The surface this antibody covered was mostly helical: two helices with small and greasy side chains exposed among acidic ones, bordered by short stretches of strand and a charged tail. It belonged to a DUF3052 domain-containing protein from Actinomycetes. Nothing here was measured; the structures and outcomes were all computed predictions.

The target was: MDDPPADADIVDRAVTADVVLSFVTAAAQVPDRIAGNADTIFPASALWILWPRKATGHVSDVDENLIRETALGLGLVDVKVAAVDDDWSGLKLVWRKENRHR

The starting antibody Fv was: VH: EVQLVESGGGLVQPGGSLRLSCAASGYTFSSYFMNWVRQAPGKGLEWVGDIYISTGFINYNQNFKDRFTISRDKSKNTAYLQMNSLRAEDTAVYYCARNGNPYKPFLGMGYWGQGTLVTVSS VL: DIQMTQSPSSLSASVGDRVTITCRASESITDEDYKFLNWFQQKPGKAPKLLIYSASKLQSGVPSRFSGSGSGTDFTLTISSLQPEDFATYYCHQAYAFPRAFGQGTKVEIK

Predicted complex (target, then binder):
Amino acid sequence: MDDPPADADIVDRAVTADVVLSFVTAAAQVPDRIAGNADTIFPASALWILWPRKATGHVSDVDENLIRETALGLGLVDVKVAAVDDDWSGLKLVWRKENRHR
Amino acid sequence: EVQLVESGGGLVQPGGSLRLSCAASGYTFSSYFMNWVRQAPGKGLEWVGDIYISTGFINYNQNFKDRFTISRDKSKNTAYLQMNSLRAEDTAVYYCARNGNPYKPFLGMGYWGQGTLVTVSS
Amino acid sequence: DIQMTQSPSSLSASVGDRVTITCRASESITDEDYKFLNWFQQKPGKAPKLLIYSASKLQSGVPSRFSGSGSGTDFTLTISSLQPEDFATYYCHQAYAFPRAFGQGTKVEIK
Repeated sequence: MDDPPADADIVDRAVTADVVLSFVTAAAQVPDRIAGNADTIFPASALWILWPRKATGHVSDVDENLIRETALGLGLVDVKVAAVDDDWSGLKLVWRKENRHR
Repeated sequence: EVQLVESGGGLVQPGGSLRLSCAASGYTFSSYFMNWVRQAPGKGLEWVGDIYISTGFINYNQNFKDRFTISRDKSKNTAYLQMNSLRAEDTAVYYCARNGNPYKPFLGMGYWGQGTLVTVSS
Repeated sequence: DIQMTQSPSSLSASVGDRVTITCRASESITDEDYKFLNWFQQKPGKAPKLLIYSASKLQSGVPSRFSGSGSGTDFTLTISSLQPEDFATYYCHQAYAFPRAFGQGTKVEIK
């Protein structure tokens, strides 16, 4: 497991399923990382996409809305946002309930 | 200019197999989803499935999953639809179609090929 | 699976008429501000052409006489002043759930 999220609720909620963490630093990586992990988290696991925090001075072309819009188009939804640490923000993605049957 | 060209259609007997190709040009192939959509003569449009070219992530219409396989070859800028155990009801024009925006796949299919006809007949 | 039902199945209208086509989804295809409904036009012997995405947003190059509205389960395509080149079949399409799905189509004939 990569570094666990700072949010204690996330650690507690991973009791029965894997949580995948994926770090991105460029917008072009976002579709790859969501699509590349979608099968791994099907149907009930979670994917956290982590990107550099702009509030602490980091510069990137990744933001929360970009990740959310990409995820929605792939049948996922965002359920939580968190500052993972001083350097990283995270958005928690799960399969939309309607898409959990293949 | 974005261009999609389907090929590989033709006449095939029931129970037979056929592989369709969708040759893509005019854009960065790996950055987008490719969709397969079919249309039986005189009927409406039916979504077969899609593939994200970069990672190979695939979503199937479950009606086809046991007989059809979607794939791609990034080095040839080509997506494929392998159709097995073909039946008369698979007779249709098969289209490939690309989504308009890699970050907003739900924006529909903005670019289409002209289609290739598959006829399944004894 | 989400069923998409269009109404009417066909219609005839004169040049200049206002035409309205409806599309109903069997369950909501809206997530907050995001509306997962697209409209396509298909002329005989041609591939479909995207007209409207996100329920109401006009695709580049599409004439402004086309417009879309709706949310939840109910959506409408409107042609404000029908032109001879608008003879075609129109399909709604949901991109909310897998499998993706089209409506059965509405054939528009010009008198």

Binder residues carry H: or L: for the heavy or light chain, target residues have no prefix, and numbering runs sequentially along each chain. Each round began from the baseline, the best design so far.

Round one changed L:Tyr34 to Arg in CDR-L1 and L:Phe98 to Leu in CDR-L3, and computed binding went down sharply. The tyrosine had rested against Glu69 and Leu72, the phenylalanine against Leu74 and Gly75. The variant could not be placed reliably on the target. Losing two rings from hydrophobic contacts was a plausible cause, but the mutations could not be judged separately.

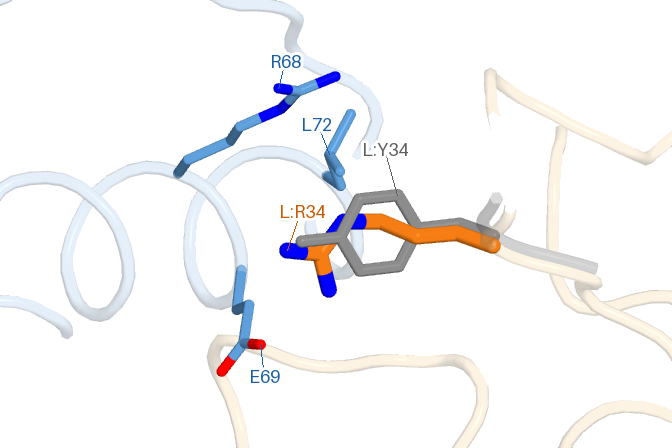
L:Tyr34 to Arg, laid onto the earlier pose, with the old side chain gray, the new one orange, and target residues Arg68, Glu69 and Leu72 blue. Each close-up shows one of several predicted models, with close polar atoms joined by dashes; only those that persist from model to model count as bonds in the text.

Round two paired H:Thr55 to His in CDR-H2 with H:Pro102 to Ala in CDR-H3, giving a far poorer predicted binder. The threonine had sat against Gly36, while the proline only grazed Pro31 and Thr70. No trustworthy complex emerged. Histidine may have crowded the helix, or removing proline may have loosened the loop.

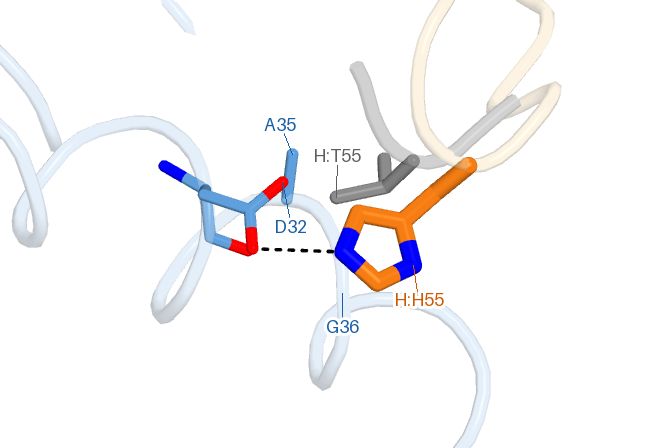
H:Thr55 to His, beside target residues Asp32, Ala35 and Gly36.

Round three took H:Phe106 to Tyr in CDR-H3, and the modelled interaction got stronger. The ring kept its contact with Gly73, and the residue now also leaned on Glu69 and hydrogen-bonded to it, a natural use for an added hydroxyl. Elsewhere, H:Ile58 gained a backbone hydrogen bond to Arg102, and L:Tyr34 reached Arg68. This became the baseline.

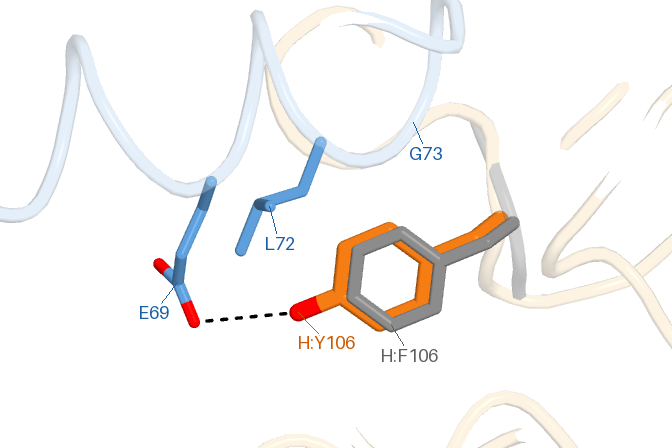
H:Phe106 to Tyr, with target residues Glu69, Leu72 and Gly73.

In round four, H:Tyr52 to Leu in CDR-H2 was predicted to weaken binding. Tyrosine had covered Pro31, Asp32 and Ala35 and hydrogen-bonded to Asp32. Leucine, shorter and without a hydroxyl, hardly reached them. Backbone hydrogen bonds from H:Ile58 to Arg102 and from H:Tyr103 to Thr70 also went, so the disturbance seemed to spread. The tyrosine stayed.

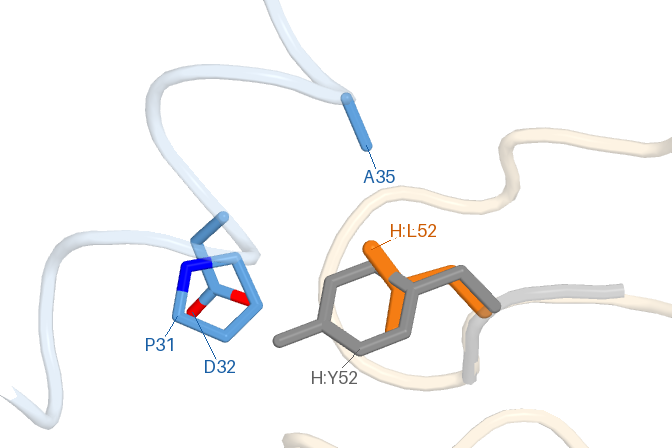
H:Tyr52 to Leu, with target residues Pro31, Asp32 and Ala35.

Round five combined H:Thr55 to Arg with H:Ile58 to Ala, both in CDR-H2, and came out far behind in the prediction. The threonine had touched Asp32 and Gly36, and the isoleucine had held Arg102 through its backbone. There was no dependable new pose to inspect. As in round two, a bulkier residue at H:55 was a suspect, though again it had not come alone.

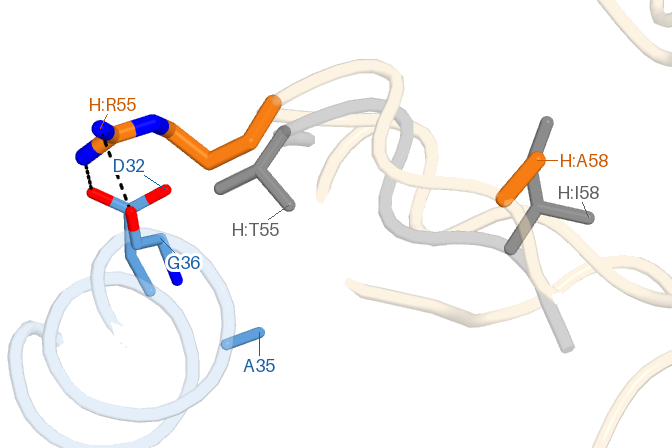
H:Thr55 to Arg and H:Ile58 to Ala, with target residues Asp32, Ala35 and Gly36.

Round six changed L:Asp31 to Tyr and L:Glu32 to Lys in CDR-L1, and computed binding went up. The aspartate had only brushed the target, and the glutamate had made no lasting contact. Now the tyrosine lay on Leu72 and Val77 and hydrogen-bonded to both the backbone and side chain of Asp78. The lysine formed a salt bridge with Asp78, despite sitting near the positive Arg68. Better packing and better charge matching could both have helped, and the pair was carried forward.

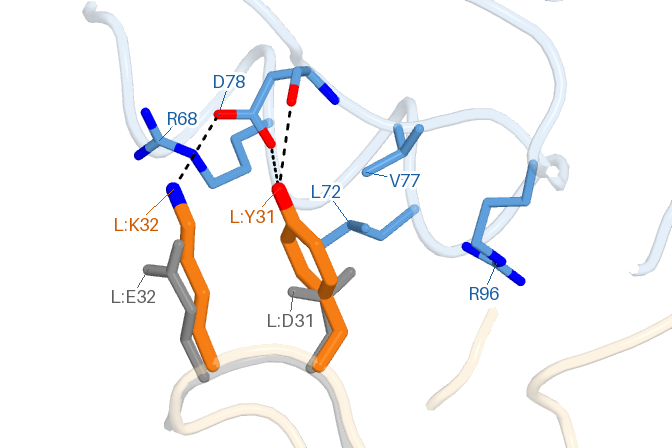
L:Asp31 to Tyr and L:Glu32 to Lys, among target residues Arg68, Leu72, Val77, Asp78 and Arg96.

Round seven, H:Tyr103 to Phe in CDR-H3, left predicted binding about level. The ring still nestled against Ala27, Pro31 and Leu66, and added Ala28. The hydrogen bonds to Thr70 used the binder's backbone and survived, so the hydroxyl appeared dispensable. The baseline kept its tyrosine.

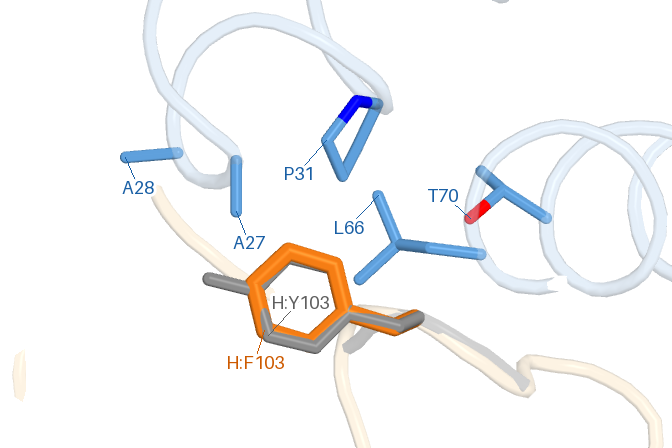
H:Tyr103 to Phe, among target residues Ala27, Ala28, Pro31, Leu66 and Thr70.

Round eight brought H:Thr55 to Val and L:Phe98 to Met, with little change in computed binding. Valine, much the same size as threonine, kept Asp32 and Gly36 and added Ala35. Methionine gave up the phenylalanine's contact with Leu74 and its backbone hydrogen bond to Asn99. Either both mutations were tolerated or their effects cancelled; neither was kept.

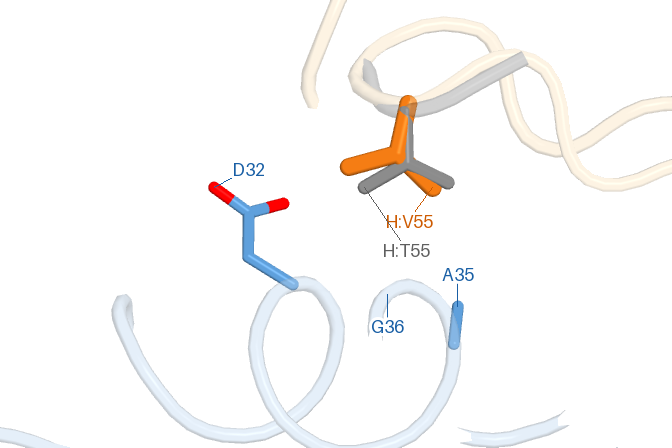
H:Thr55 to Val, beside target residues Asp32, Ala35 and Gly36.

In round nine, H:Tyr52 to Phe and H:Phe57 to Leu, both in CDR-H2, made a poorer predicted binder. The ring at H:52 held its packing but could no longer hydrogen-bond to Asp32. H:Phe57 had spanned Ala35, Ala38, Asp39, Leu74 and Trp95, whereas leucine reached only Ala35. Either loss could have explained the decline, and the baseline stood.

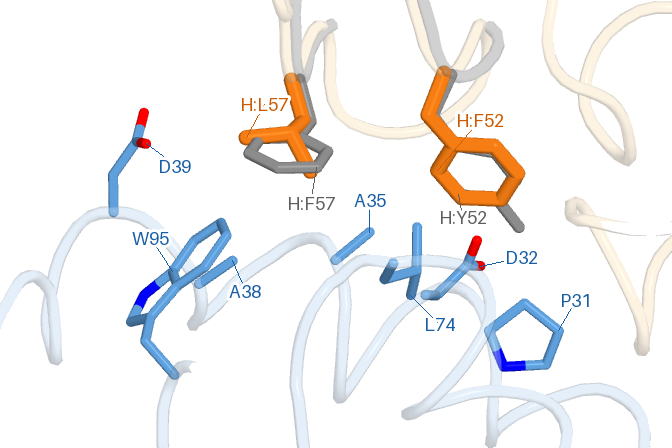
H:Tyr52 to Phe and H:Phe57 to Leu, with target residues including Asp32, Ala35, Leu74 and Trp95.

Round ten changed H:Gly100 to Ala in CDR-H3, and the modelled interaction stayed about the same. Neither residue made steady contact with the target. The extra methyl group seemed to be accommodated, but the baseline retained glycine.

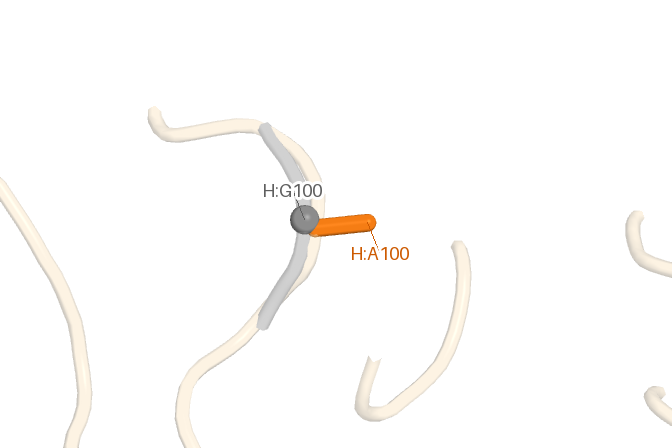
H:Gly100 to Ala, with no target residue close enough to draw.

Round eleven repeated H:Gly100 to Ala alongside H:Leu107 to Glu in the same loop, and came out ahead in the prediction. Since alanine alone had been neutral, this pointed to the glutamate, by itself or in combination. Yet neither position steadily touched the target, before or after. H:Tyr103 picked up Ala28 while H:Lys104 lost its salt bridge to Glu69, so the contacts offered no clear explanation. Both mutations entered the baseline.

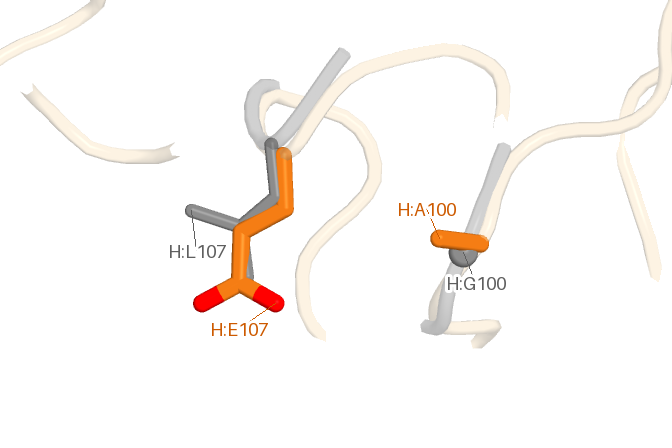
H:Gly100 to Ala and H:Leu107 to Glu, with no target residue close enough to draw.

With H:Tyr106 to Trp in round twelve, the modelled interaction got weaker. Both rings lay against Glu69 and Gly73; the tyrosine's earlier hydrogen bond was already absent from this baseline. Around them, H:Lys104 regained its salt bridge and L:Tyr34 bonded to Asn65, but L:Tyr31 lost its bond to the Asp78 backbone and L:Tyr96 its packing against Glu98. Perhaps the larger ring shifted the light chain's fit. Tyrosine remained.

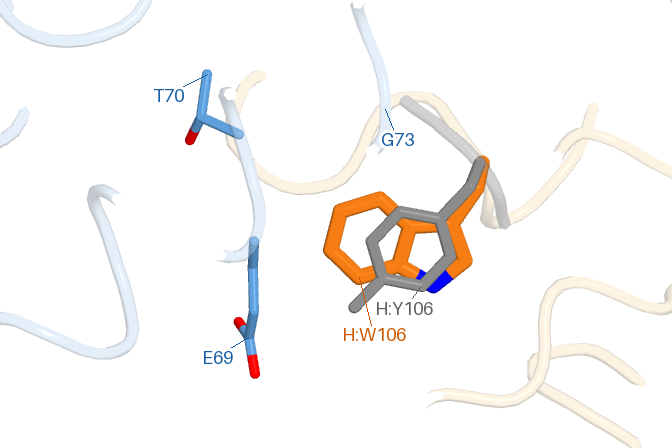
H:Tyr106 to Trp, with target residues Glu69, Thr70 and Gly73.

Round thirteen took L:Tyr31 to Phe, and computed binding barely moved. The ring still covered Leu72 and Val77, although the hydrogen bonds to Asp78 vanished, as did the salt bridge from L:Lys32. That suggested ring packing mattered more here than the polar links. The baseline was unchanged.

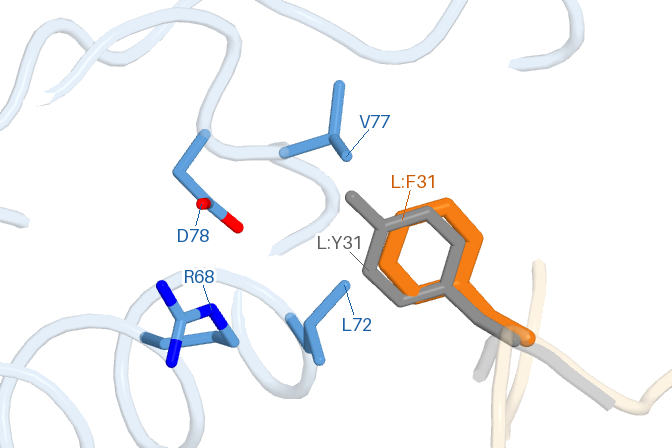
L:Tyr31 to Phe, with target residues Arg68, Leu72, Val77 and Asp78.

Round fourteen, H:Tyr52 to Trp with H:Ser54 to Arg in CDR-H2, was predicted to weaken binding greatly. Tryptophan kept the tyrosine's contacts, and arginine replaced serine's hydrogen bond to Asp32 with a salt bridge, so the local contacts did not explain the fall. However, H:Thr55 lost Gly36 and H:Ile58 lost Arg102, hinting that the added bulk displaced the loop. The pair was dropped.

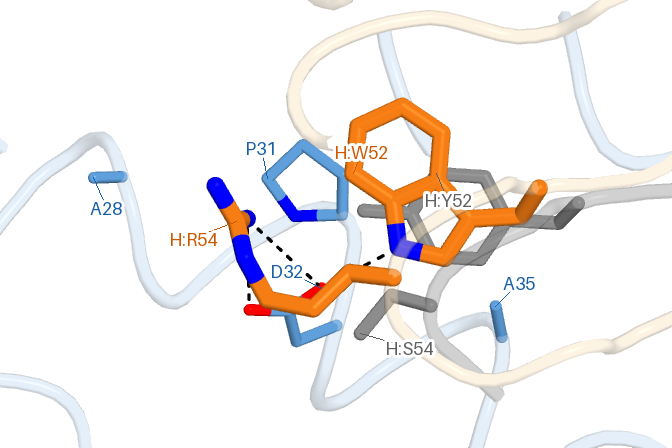
H:Tyr52 to Trp and H:Ser54 to Arg, with target residues Ala28, Pro31, Asp32 and Ala35.

In round fifteen, H:Phe33 to Leu in CDR-H1 produced a better predicted binder. Both side chains touched Leu74, but new contacts appeared elsewhere: H:Pro105 with Thr70, H:Tyr106 with Leu72, and closer packing of L:Tyr31 against Asp78. The smaller hydrophobic residue may have let the other loops settle in. It joined the baseline.

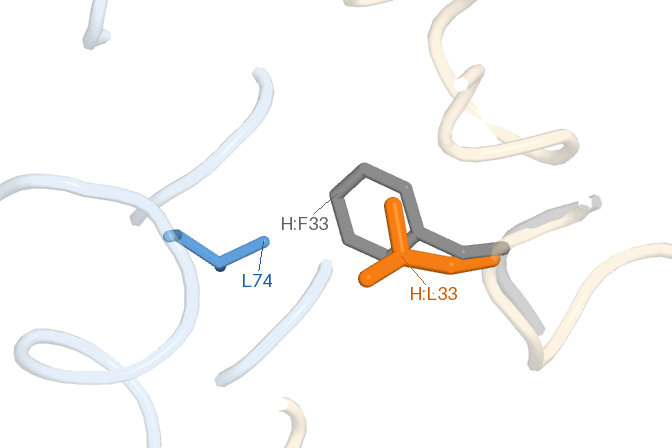
H:Phe33 to Leu, beside target residue Leu74.

Round sixteen combined H:Phe57 to Thr with L:Tyr31 to Pro, and computed binding went down steeply. Threonine touched Ala35 and hydrogen-bonded to its backbone, but left the rest of the ring's broad patch. Proline kept Leu72 while losing Val77 and Asp78. H:Leu33 also slipped off Leu74, and H:Ile58 and H:Asn59 released Arg102. Removing rings from both chains probably cost too much packing, though the share of each was unknown. Neither mutation was kept.

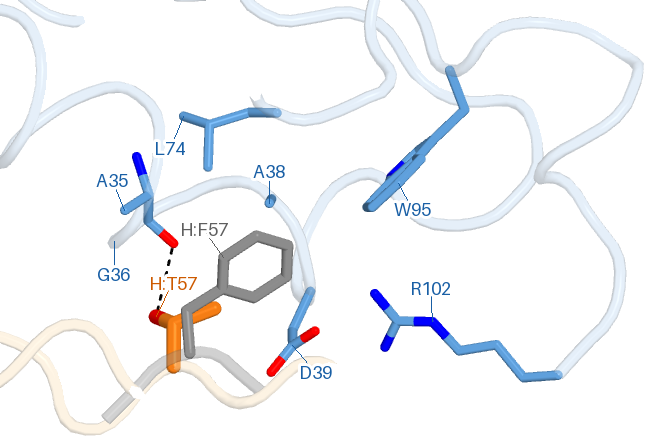
H:Phe57 to Thr, with target residues including Ala35, Ala38, Asp39, Leu74 and Trp95.

The best design was therefore that of round fifteen, a far better predicted binder than the start, with a confidently modelled interface. It carried H:Phe33 to Leu, H:Gly100 to Ala, H:Phe106 to Tyr, H:Leu107 to Glu, L:Asp31 to Tyr and L:Glu32 to Lys.

Its sequence was: VH: EVQLVESGGGLVQPGGSLRLSCAASGYTFSSYLMNWVRQAPGKGLEWVGDIYISTGFINYNQNFKDRFTISRDKSKNTAYLQMNSLRAEDTAVYYCARNANPYKPYEGMGYWGQGTLVTVSS VL: DIQMTQSPSSLSASVGDRVTITCRASESITYKDYKFLNWFQQKPGKAPKLLIYSASKLQSGVPSRFSGSGSGTDFTLTISSLQPEDFATYYCHQAYAFPRAFGQGTKVEIK

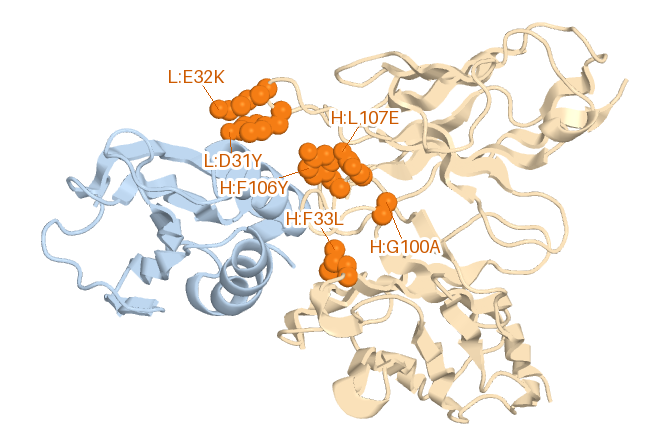
The whole final complex, with the target pale blue, the binder pale orange, and side chains that differ from the start as orange spheres.

So what did this target want from a binder? The predictions favored rings of the right size over its hydrophobic patches. In CDR-H2, that meant tyrosine at H:52, sharing Asp32 with a small serine at H:54, and phenylalanine at H:57, reaching from Ala35 to Trp95. In CDR-H3, it meant tyrosine or phenylalanine at H:103, with its backbone bonded to Thr70, and tyrosine at H:106 over Glu69 and Gly73. They also preferred leucine at H:33 against Leu74 and, away from direct contact, glutamate at H:107 with alanine at H:100. On the light chain, they favored tyrosine or phenylalanine at L:31 over Leu72 and Val77, accompanied by lysine at L:32, with L:Tyr34 and L:Phe98 left in place.

The single changes to avoid, on these predictions, were leucine at H:52 and tryptophan at H:106. Paired mutations added less certain warnings: against stripping the rings from H:57, L:31 or L:34, and against loading bulk onto H:52, H:54 and H:55, where the loop already lay close to the helix.